# Redesigning an antibody Fv against a Methylophaga BLUF domain protein

Target, the BLUF domain protein: MYSITYVSKATEDYSQAQLLALLEVCHRNNLRDKLTGQLLYKDREFMQVLEGDEMVLKRVFEKICRDKRHKNILILDEGFIQQREFDDWSMGFNNLDEELQHHIPGYSDILNYPLTGHEFQAQPSLAQKLLLSFKSPPPV

Starting Fv, numbered sequentially along the heavy chain (HC) and the light chain (LC): VH: EVKLVESGGDLVKPGGSLKLSCAASGFTFSSFRMSWVRQTPDKRLEWVATIFARSGSTYYPDSVKGRFTISRDNAKNTLYLQIDSLKSEDTAIYFCARLLYYGDSAYWGQGTSVTVSS VL: DIVMTQSPATLSVTPGDRVSLSCRASQTIDTQLHWYQQKSHESPRLLIKFADTLISGIPSRFSGSGSGSDFTLSINSVEPEDVGVYYCQNSRGHPYTFGGGTKLEIK

The predicted pose of the binder on its target:
């Protein structure tokens, strides 16, 4: 099992409709490719943890690197892991209408709550800790 | 405040070995990838090793692969570089670095000097 | 390996001059280019990340530009404390590579 964790800068301030379109495409493609993890979008920034087969994940990451919707990709962690830490792939972003949240496969409401660690578990994994750092970046 | 302090640099003969240490403080060491970068006497900078936090995967340039080993002890907040089969071209100041991270700058120690001389 | 080529090797200027330092990558690195300053007897200090983003606490007289393979660091009014060596660094995957440096000195 292989994993890549990265952050990047969005090339524009994406609307809710654009984020929903991205979610739909990514959810379908990642299900087909057997990739699990989580993508977060906040304040024109992306962070993602991806898990899956090494060759498949590296091929998909090459496409991610060429994607014009973001730039300044920074790999925070990469390499082999013992097992998947996410059951499926999901995407989190703020300000989705509450009635839609229950109807959108792959949507995560993780960014709608304060940083407590309870969103994942009482003892989050290192991947979950990296995702939580996205909600509250370290002081400059 | 982020602080990185290297130690273990010395004068060694070609073919010898040395282990460098870097004491880290002011951040959650176990959550960050860490690197070693060296500066040769001609002032050129060369990245020589990286270790990731979650995977523990290590990366090296071809110039040192097979001779250098980066490791970490998260309980001691310490980064290591084992340098074996030393060559005269390994003469440099060795910096411990937390290179560019999300939403932050890059941080370098003051360096430790390694001299390889017959 | 991606080779980073800096020019000029040495730049001698008068305080107040506007200067430009060049960095060229042997292949495209998009915006994966960072600029460091190293003063005498000090560690390198990051000035600019991702070609054009100024690091907090760095004076606004510094700026960066470029993408792909050609990059420029500009100082719009050189001050005496700007003396040192300037390095560009590629971060497009491993290995990370540095340019050979540009030495900035005051006449």
């Amino acid at each position: 099992m292989y994993s890549i964790t990265y952050v990047s800068k969005a090339t524009e301030d994406y609307s809710q409709a654009q984020l929903l379109a991205l979610l739909e495409v990514c959810h379908r493609n990642n299900l087909r490719d057997k990739l699990t993890g989580q993508l977060l979008y906040k304040d024109r920034e992306f962070m993602q943890v991806l898990e899956g087969d090494e060759m498949v994940l590296k091929r998909v990451f090459e496409k991610i690197c060429r994607d014009k919707r973001h730039k300044n990709i920074l790999i925070l962690d990469e390499g082999f892991i013992q097992q998947r830490e996410f059951d499926d792939w999901s995407m989190g972003f703020n300000n989705l209408d509450e009635e839609l949240q229950h109807h959108i496969p792959g949507y995560s409401d993780i960014l709608n709550y304060p940083l407590t660690g309870h969103e994942f578990q009482a003892q989050p994994s290192l991947a979950q800790k990296l995702l939580l750092s996205f909600k509250s970046p370290p002081p400059v | 405040e982020v602080k990185l302090v290297e130690s273990g640099g010395d004068l060694v003969k070609p073919g010898g070995s040395l282990k460098l240490s870097c004491a880290a403080s002011g951040f959650t060491f176990s959550s960050f990838r860490m690197s070693w970068v060296r500066q040769t006497p001609d002032k050129r900078l060369e990245w020589v090793a990286t270790i990731f936090a979650r995977s523990g995967s290590t990366y090296y340039p071809d110039s040192v692969k097979g001779r250098f080993t980066i490791s970490r002890d998260n309980a001691k907040n310490t980064l290591y570089l084992q340098i074996d089969s030393l060559k005269s071209e390994d003469t440099a100041i060795y910096f411990c670095a937390r290179l560019l991270y999300y939403g932050d700058s890059a941080y370098w120690g003051q360096g430790t000097s390694v001299t390889v001389s017959s | 390996d991606i080779v980073m080529t800096q020019s000029p090797a040495t730049l001698s200027v008068t305080p107040g001059d506007r200067v430009s330092l060049s960095c060229r990558a042997s292949q495209t690195i998009d915006t994966q280019l960072h600029w460091y300053q190293q003063k005498s007897h000090e560690s390198p200090r990051l000035l600019i990340k991702f070609a054009d983003t100024l690091i907090s606490g760095i004076p606004s007289r510094f700026s960066g530009s470029g993408s792909g393979s050609d990059f420029t660091l500009s100082i719009n009014s050189v001050e005496p404390e700007d003396v040192g060596v300037y390095y560009c660094q590629n971060s497009r995957g491993h290995p990370y590579t540095f340019g050979g440096g540009t030495k900035l000195e005051i006449k």

Every structure and every change in binding described here comes from computation, not from measurement.

## 1. LC Ser56Gly

Problem: With the starting Fv as the reference, what does LC Ser56Gly do in CDR-L2?

Solution: Predicted affinity holds level. Neither residue makes a lasting contact with the target, so removing the side chain probably costs little. HC Tyr102 picks up a contact with target Pro138, but the reference is unchanged.

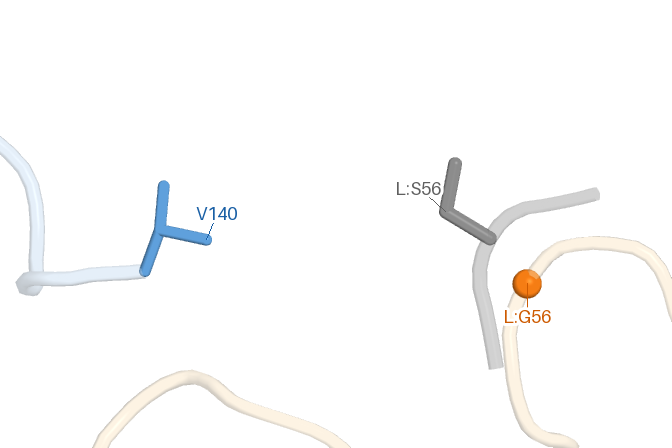
LC Ser56Gly near target Val140, with the old side chain gray, the new one orange and target residues blue. Here and below, any dashes link polar atoms that lie close in one sampled model; only those that persist from model to model count as bonds in the text.

## 2. HC Gly103Phe

Problem: How does CDR-H3 take an aromatic ring, in HC Gly103Phe?

Solution: The mutant ranks lower and is dropped. The glycine only grazes target Pro138, and with phenylalanine the complex cannot be placed reliably. A rigid ring may crowd the loop, though there are no dependable contacts to confirm this.

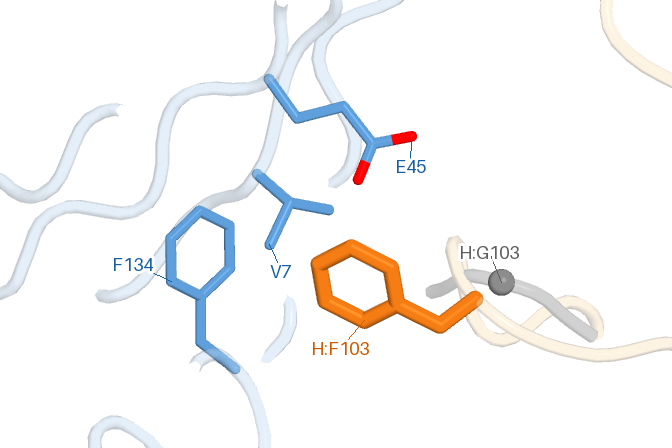
HC Gly103Phe with target Val7, Glu45 and Phe134.

## 3. HC Phe52Trp and HC Tyr102Pro

Problem: What follows from pairing HC Phe52Trp in CDR-H2 with HC Tyr102Pro in CDR-H3?

Solution: Predicted affinity falls steeply, and the reference stands. HC Phe52 lies against target Ile75, Leu76 and Asp77, while HC Tyr102 rests on Val7, Glu45 and Phe134 and hydrogen-bonds to Glu45. The mutant has no trustworthy binding geometry. Tryptophan may be too large, and proline removes a ring and hydroxyl while constraining the backbone, so either could be responsible.

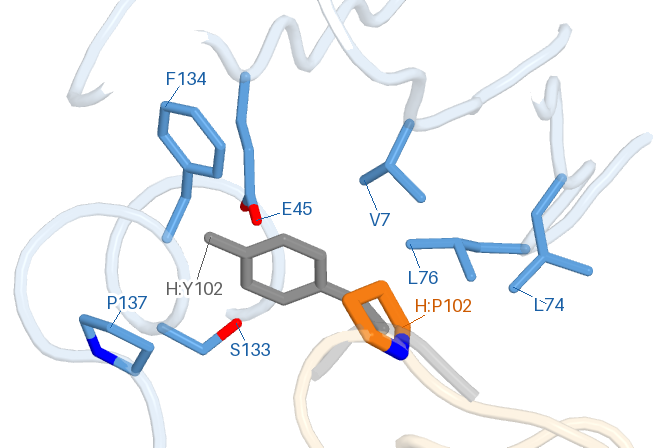
HC Tyr102Pro with target residues including Val7, Glu45, Leu76 and Phe134.

## 4. HC Tyr59Trp

Problem: Does the larger ring of HC Tyr59Trp matter in CDR-H2?

Solution: The mutant ranks about level with the reference and is not kept. Tyrosine brushes target Tyr2 and Glu78. Tryptophan settles against Glu78, but HC Phe52 loses touch with target Ile75, so the gain and loss may cancel.

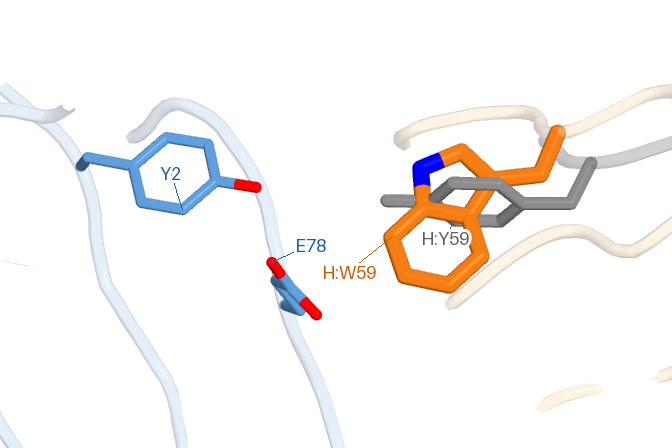
HC Tyr59Trp with target Tyr2 and Glu78.

## 5. HC Arg54Gly

Problem: What happens when HC Arg54Gly removes a long, charged side chain from CDR-H2?

Solution: Predicted affinity rises, and this mutant becomes the reference. The arginine forms salt bridges with target Glu51 and Glu85, hydrogen-bonds to Ser3, and leans on Asp77, Ile81, Leu126 and Ala127. Glycine keeps only the backbone hydrogen bond to Asp77.

Elsewhere, HC Ala53 and HC Ser55 each give up a hydrogen bond to target Asp77. HC Tyr101 gains one to the backbone of target Leu76, and HC Tyr102 shifts its packing from Glu45 to Met47. These contacts do not readily explain the gain. Perhaps burying the arginine costs more than its interactions repay, or glycine lets the loop relax.

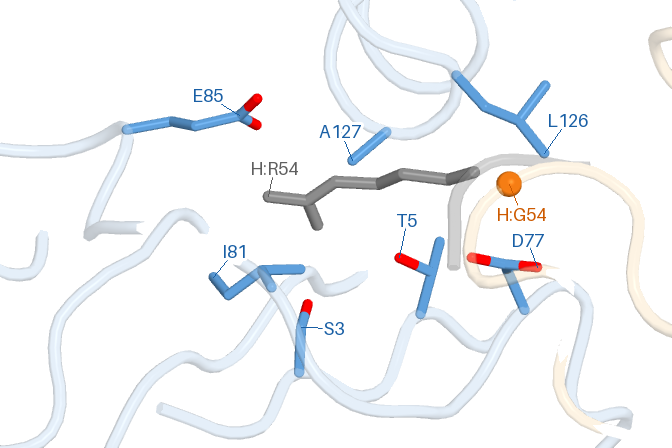
HC Arg54Gly with target residues including Ser3, Asp77, Ile81, Glu85 and Leu126.

## 6. LC Phe50His

Problem: How does a smaller, more polar ring fare in CDR-L2, in LC Phe50His?

Solution: The mutant ranks far lower and is discarded. Phenylalanine sits against target Asn72, whereas the histidine complex is too uncertain to read. The position seems to prefer a nonpolar ring, although such a modest contact hardly accounts for so large a drop.

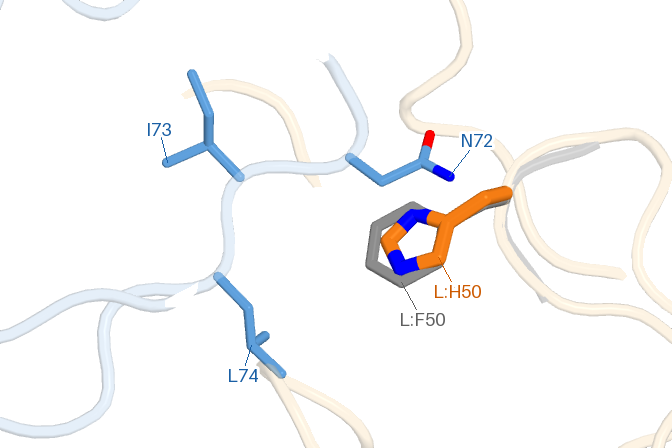
LC Phe50His, laid onto the earlier design's pose, with target Asn72, Ile73 and Leu74.

## 7. HC Gly103Ala

Problem: What is the effect of a single added methyl group in CDR-H3, in HC Gly103Ala?

Solution: Predicted affinity falls, so the reference stays. Neither residue holds a steady contact with the target, but HC Tyr101 loses its hydrogen bond to the Leu76 backbone. The methyl may disturb the loop while offering nothing in return.

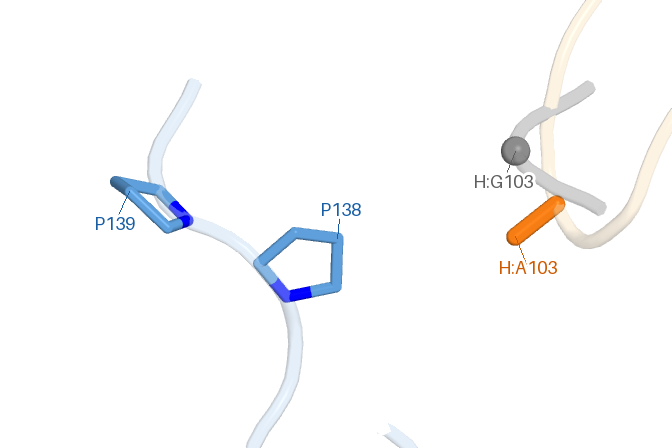
HC Gly103Ala with target Pro138 and Pro139.

## 8. HC Phe52Tyr and LC Phe50Tyr

Problem: What comes of adding a hydroxyl in each chain's CDR2, with HC Phe52Tyr and LC Phe50Tyr?

Solution: Predicted affinity falls sharply, and neither substitution is kept. Both rings retain their target partners: Ile75, Leu76 and Asp77 for HC Tyr52, and Asn72 for LC Tyr50. HC Ala53 regains its backbone hydrogen bond to target Asp77, while HC Tyr101 loses its bond to Leu76. These small shifts leave the drop largely unexplained. A buried hydroxyl without a partner could be costly at either site.

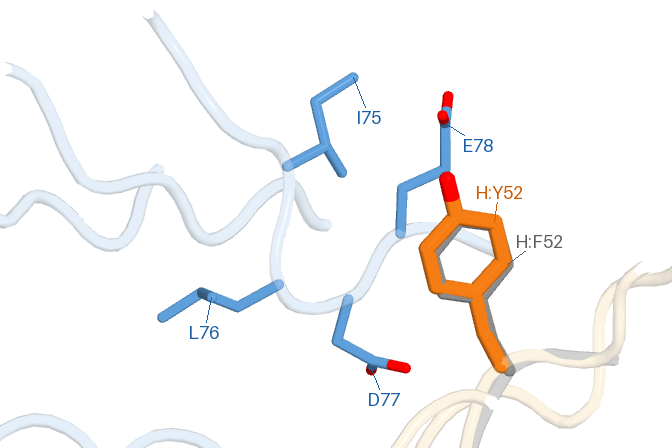
HC Phe52Tyr with target Ile75, Leu76, Asp77 and Glu78.

## 9. HC Gly103Arg

Problem: How does a long, positively charged side chain behave in CDR-H3, in HC Gly103Arg?

Solution: The mutant ranks higher and takes over as the reference. Where glycine has no stable partner, arginine hydrogen-bonds to the backbone of target Ser133, Ser136 and Pro137 and lies along Pro138 and Pro139. Its guanidinium group suits the carbonyl oxygens exposed where a helix ends. These bonds plausibly repay the cost of replacing glycine, which alanine and phenylalanine side chains cannot do.

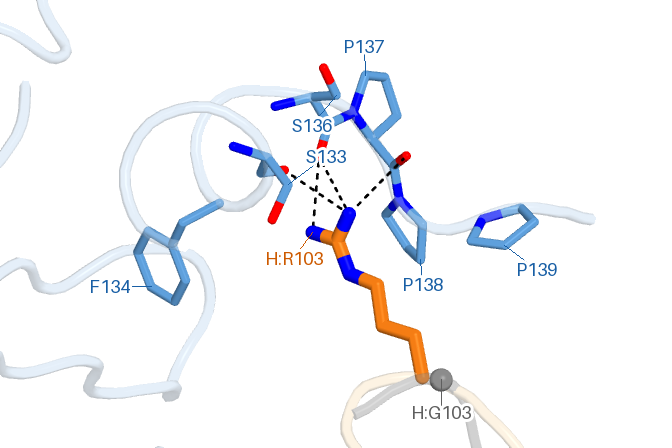
HC Gly103Arg with target Ser133, Phe134 and Ser136 through Pro139.

## 10. HC Ser31Asp and HC Ser55Thr

Problem: What do HC Ser31Asp in CDR-H1 and HC Ser55Thr in CDR-H2 do together?

Solution: Predicted affinity rises, and both enter the reference. HC Ser31 only skims target Leu126, whereas aspartate rests against it and forms a salt bridge with Lys129. HC Thr55 keeps serine's backbone hydrogen bonds with target Asp77 and Glu78 and its contact with Gly79. It adds a further hydrogen bond to Asp77 and packing against Glu78, as suits a residue with both a hydroxyl and a methyl. This mutant cannot apportion the credit.

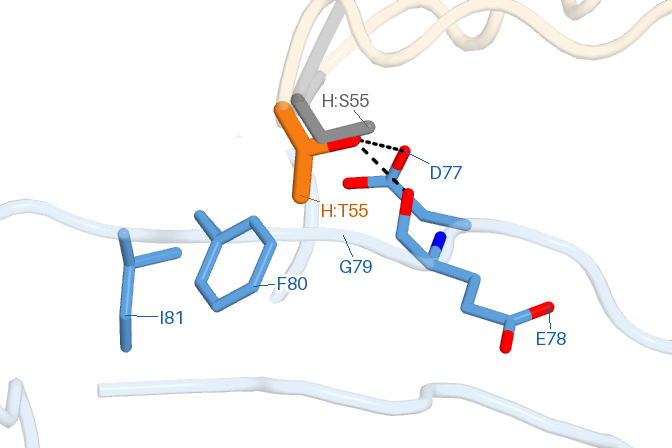
HC Ser55Thr with target Asp77 through Ile81.

## 11. LC Asp30Val

Problem: Does trading a charge for a small hydrophobic group matter in CDR-L1, in LC Asp30Val?

Solution: The ranking barely moves, and the reference is retained. Neither side chain engages the target consistently, which probably explains the indifference.

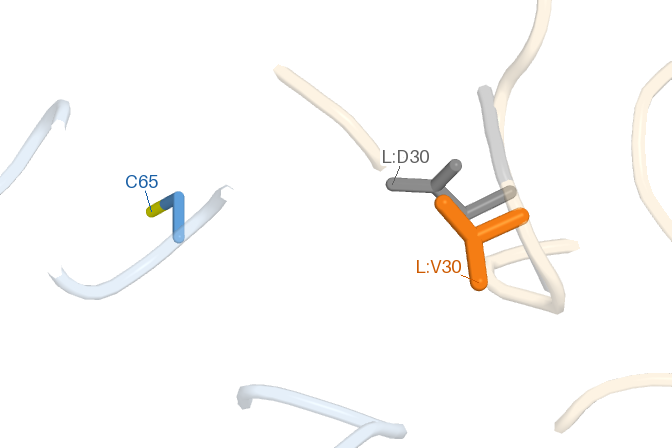
LC Asp30Val with target Cys65.

## 12. HC Tyr101Glu and LC Asp30Tyr

Problem: What results from HC Tyr101Glu in CDR-H3 combined with LC Asp30Tyr in CDR-L1?

Solution: Predicted affinity is essentially unchanged, so neither is adopted. HC Tyr101 rests on target Leu76 and hydrogen-bonds to its backbone, while glutamate makes only glancing contact with Leu74 and Leu76. LC Tyr30 reaches target Cys65 and Arg66, which aspartate does not.

HC Tyr102 also gains a hydrogen bond to target Glu45, LC Thr31 one to the Asn72 backbone, and LC Gln32 packing against Ile73. HC Ser57 loses its bond to the Glu78 backbone. Gains and losses may offset each other, so neither substitution is shown to be neutral alone.

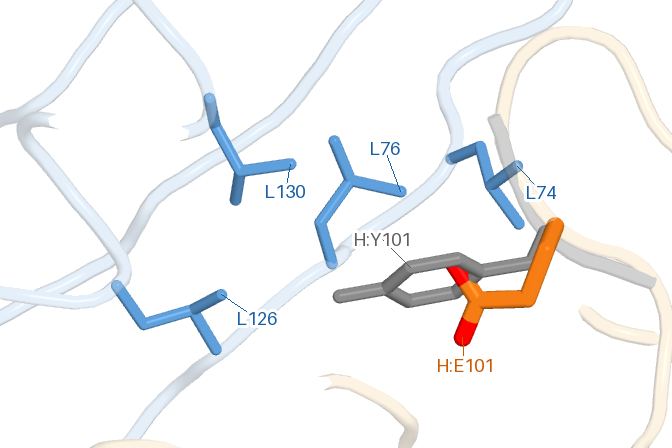
HC Tyr101Glu with target Leu74, Leu76, Leu126 and Leu130.

## 13. HC Arg33Thr and LC Thr31Trp

Problem: How does the Fv respond to HC Arg33Thr in CDR-H1 with LC Thr31Trp in CDR-L1?

Solution: This mutant ranks lower and is set aside. HC Arg33 hydrogen-bonds to the backbone of target Ile75, while threonine bonds to that of Leu76, and HC Tyr101 loses its own bond there. LC Trp31 trades threonine's hydrogen bond to target Asn72 for contact with Lys71. Disrupting this polar network may explain the decline, but neither substitution can be singled out.

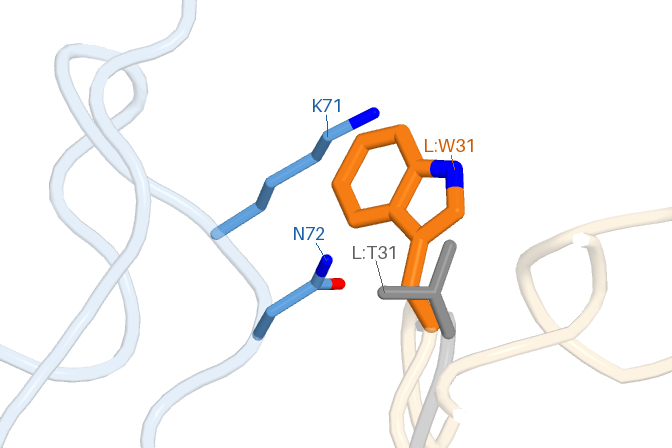
LC Thr31Trp with target Lys71 and Asn72.

## 14. HC Asp31Gly

Problem: What does stripping a side chain from CDR-H1 do, in HC Asp31Gly?

Solution: Predicted affinity stays about the same, and the reference keeps its aspartate. Glycine loses the salt bridge to target Lys129 and only brushes Leu126. The bridge therefore seems to add little, perhaps because water competes for both charges. This hints that HC Ser55Thr matters more in mutant 10, although glycine is not the original serine.

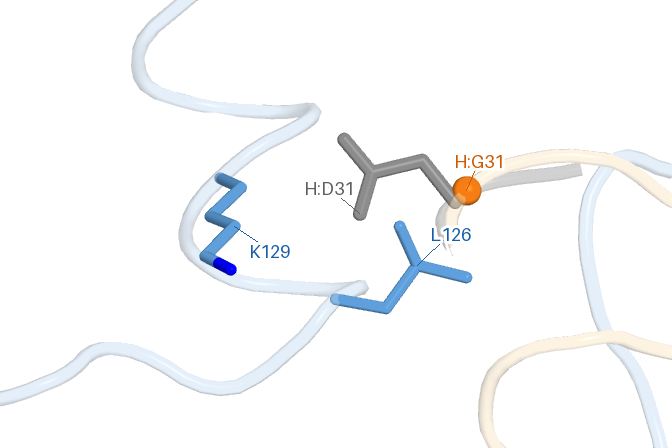
HC Asp31Gly with target Leu126 and Lys129.

## The final design

The best design overall is mutant 10, carrying HC Ser31Asp, Arg54Gly, Ser55Thr and Gly103Arg with an unchanged LC. It ranks far higher than the starting Fv, and its interface is predicted with confidence.

Final sequence: VH: EVKLVESGGDLVKPGGSLKLSCAASGFTFSDFRMSWVRQTPDKRLEWVATIFAGTGSTYYPDSVKGRFTISRDNAKNTLYLQIDSLKSEDTAIYFCARLLYYRDSAYWGQGTSVTVSS VL: DIVMTQSPATLSVTPGDRVSLSCRASQTIDTQLHWYQQKSHESPRLLIKFADTLISGIPSRFSGSGSGSDFTLSINSVEPEDVGVYYCQNSRGHPYTFGGGTKLEIK

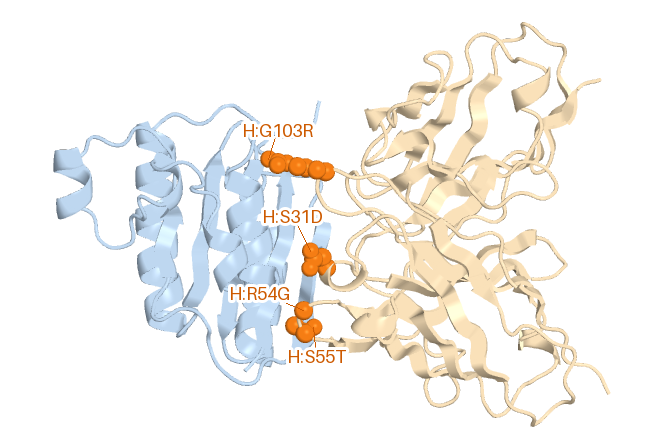
The whole final complex, with the target pale blue, the binder pale orange and side chains that differ from the start as orange spheres.

## What this target wants from a binder

The predictions favor a binder that follows the target from Asn72 to Gly79, combining backbone hydrogen bonds with aromatic packing. HC Arg33, Gly54, Thr55, Ser57 and Tyr101, with LC Thr31 and Gln32, supply the hydrogen bonds. HC Phe52 and LC Phe50 supply nonpolar rings, and HC Tyr102 covers target Val7, Met47 and Leu76.

The models prefer glycine to arginine at HC 54 and support a small hydroxyl-bearing side chain at HC 55. At HC 103 they favor a long hydrogen-bond donor: in the final model, arginine reaches the backbone of target Ser133 and Ser136 and forms a salt bridge with Glu45. HC 31, HC 59, LC 30 and LC 56 appear tolerant.

The predictions argue against alanine or phenylalanine at HC 103 and histidine at LC 50. They also urge caution with larger or more polar rings at HC 52, proline at HC 102, tyrosine at LC 50, and replacing HC Arg33 or LC Thr31, though these were tested only in pairs.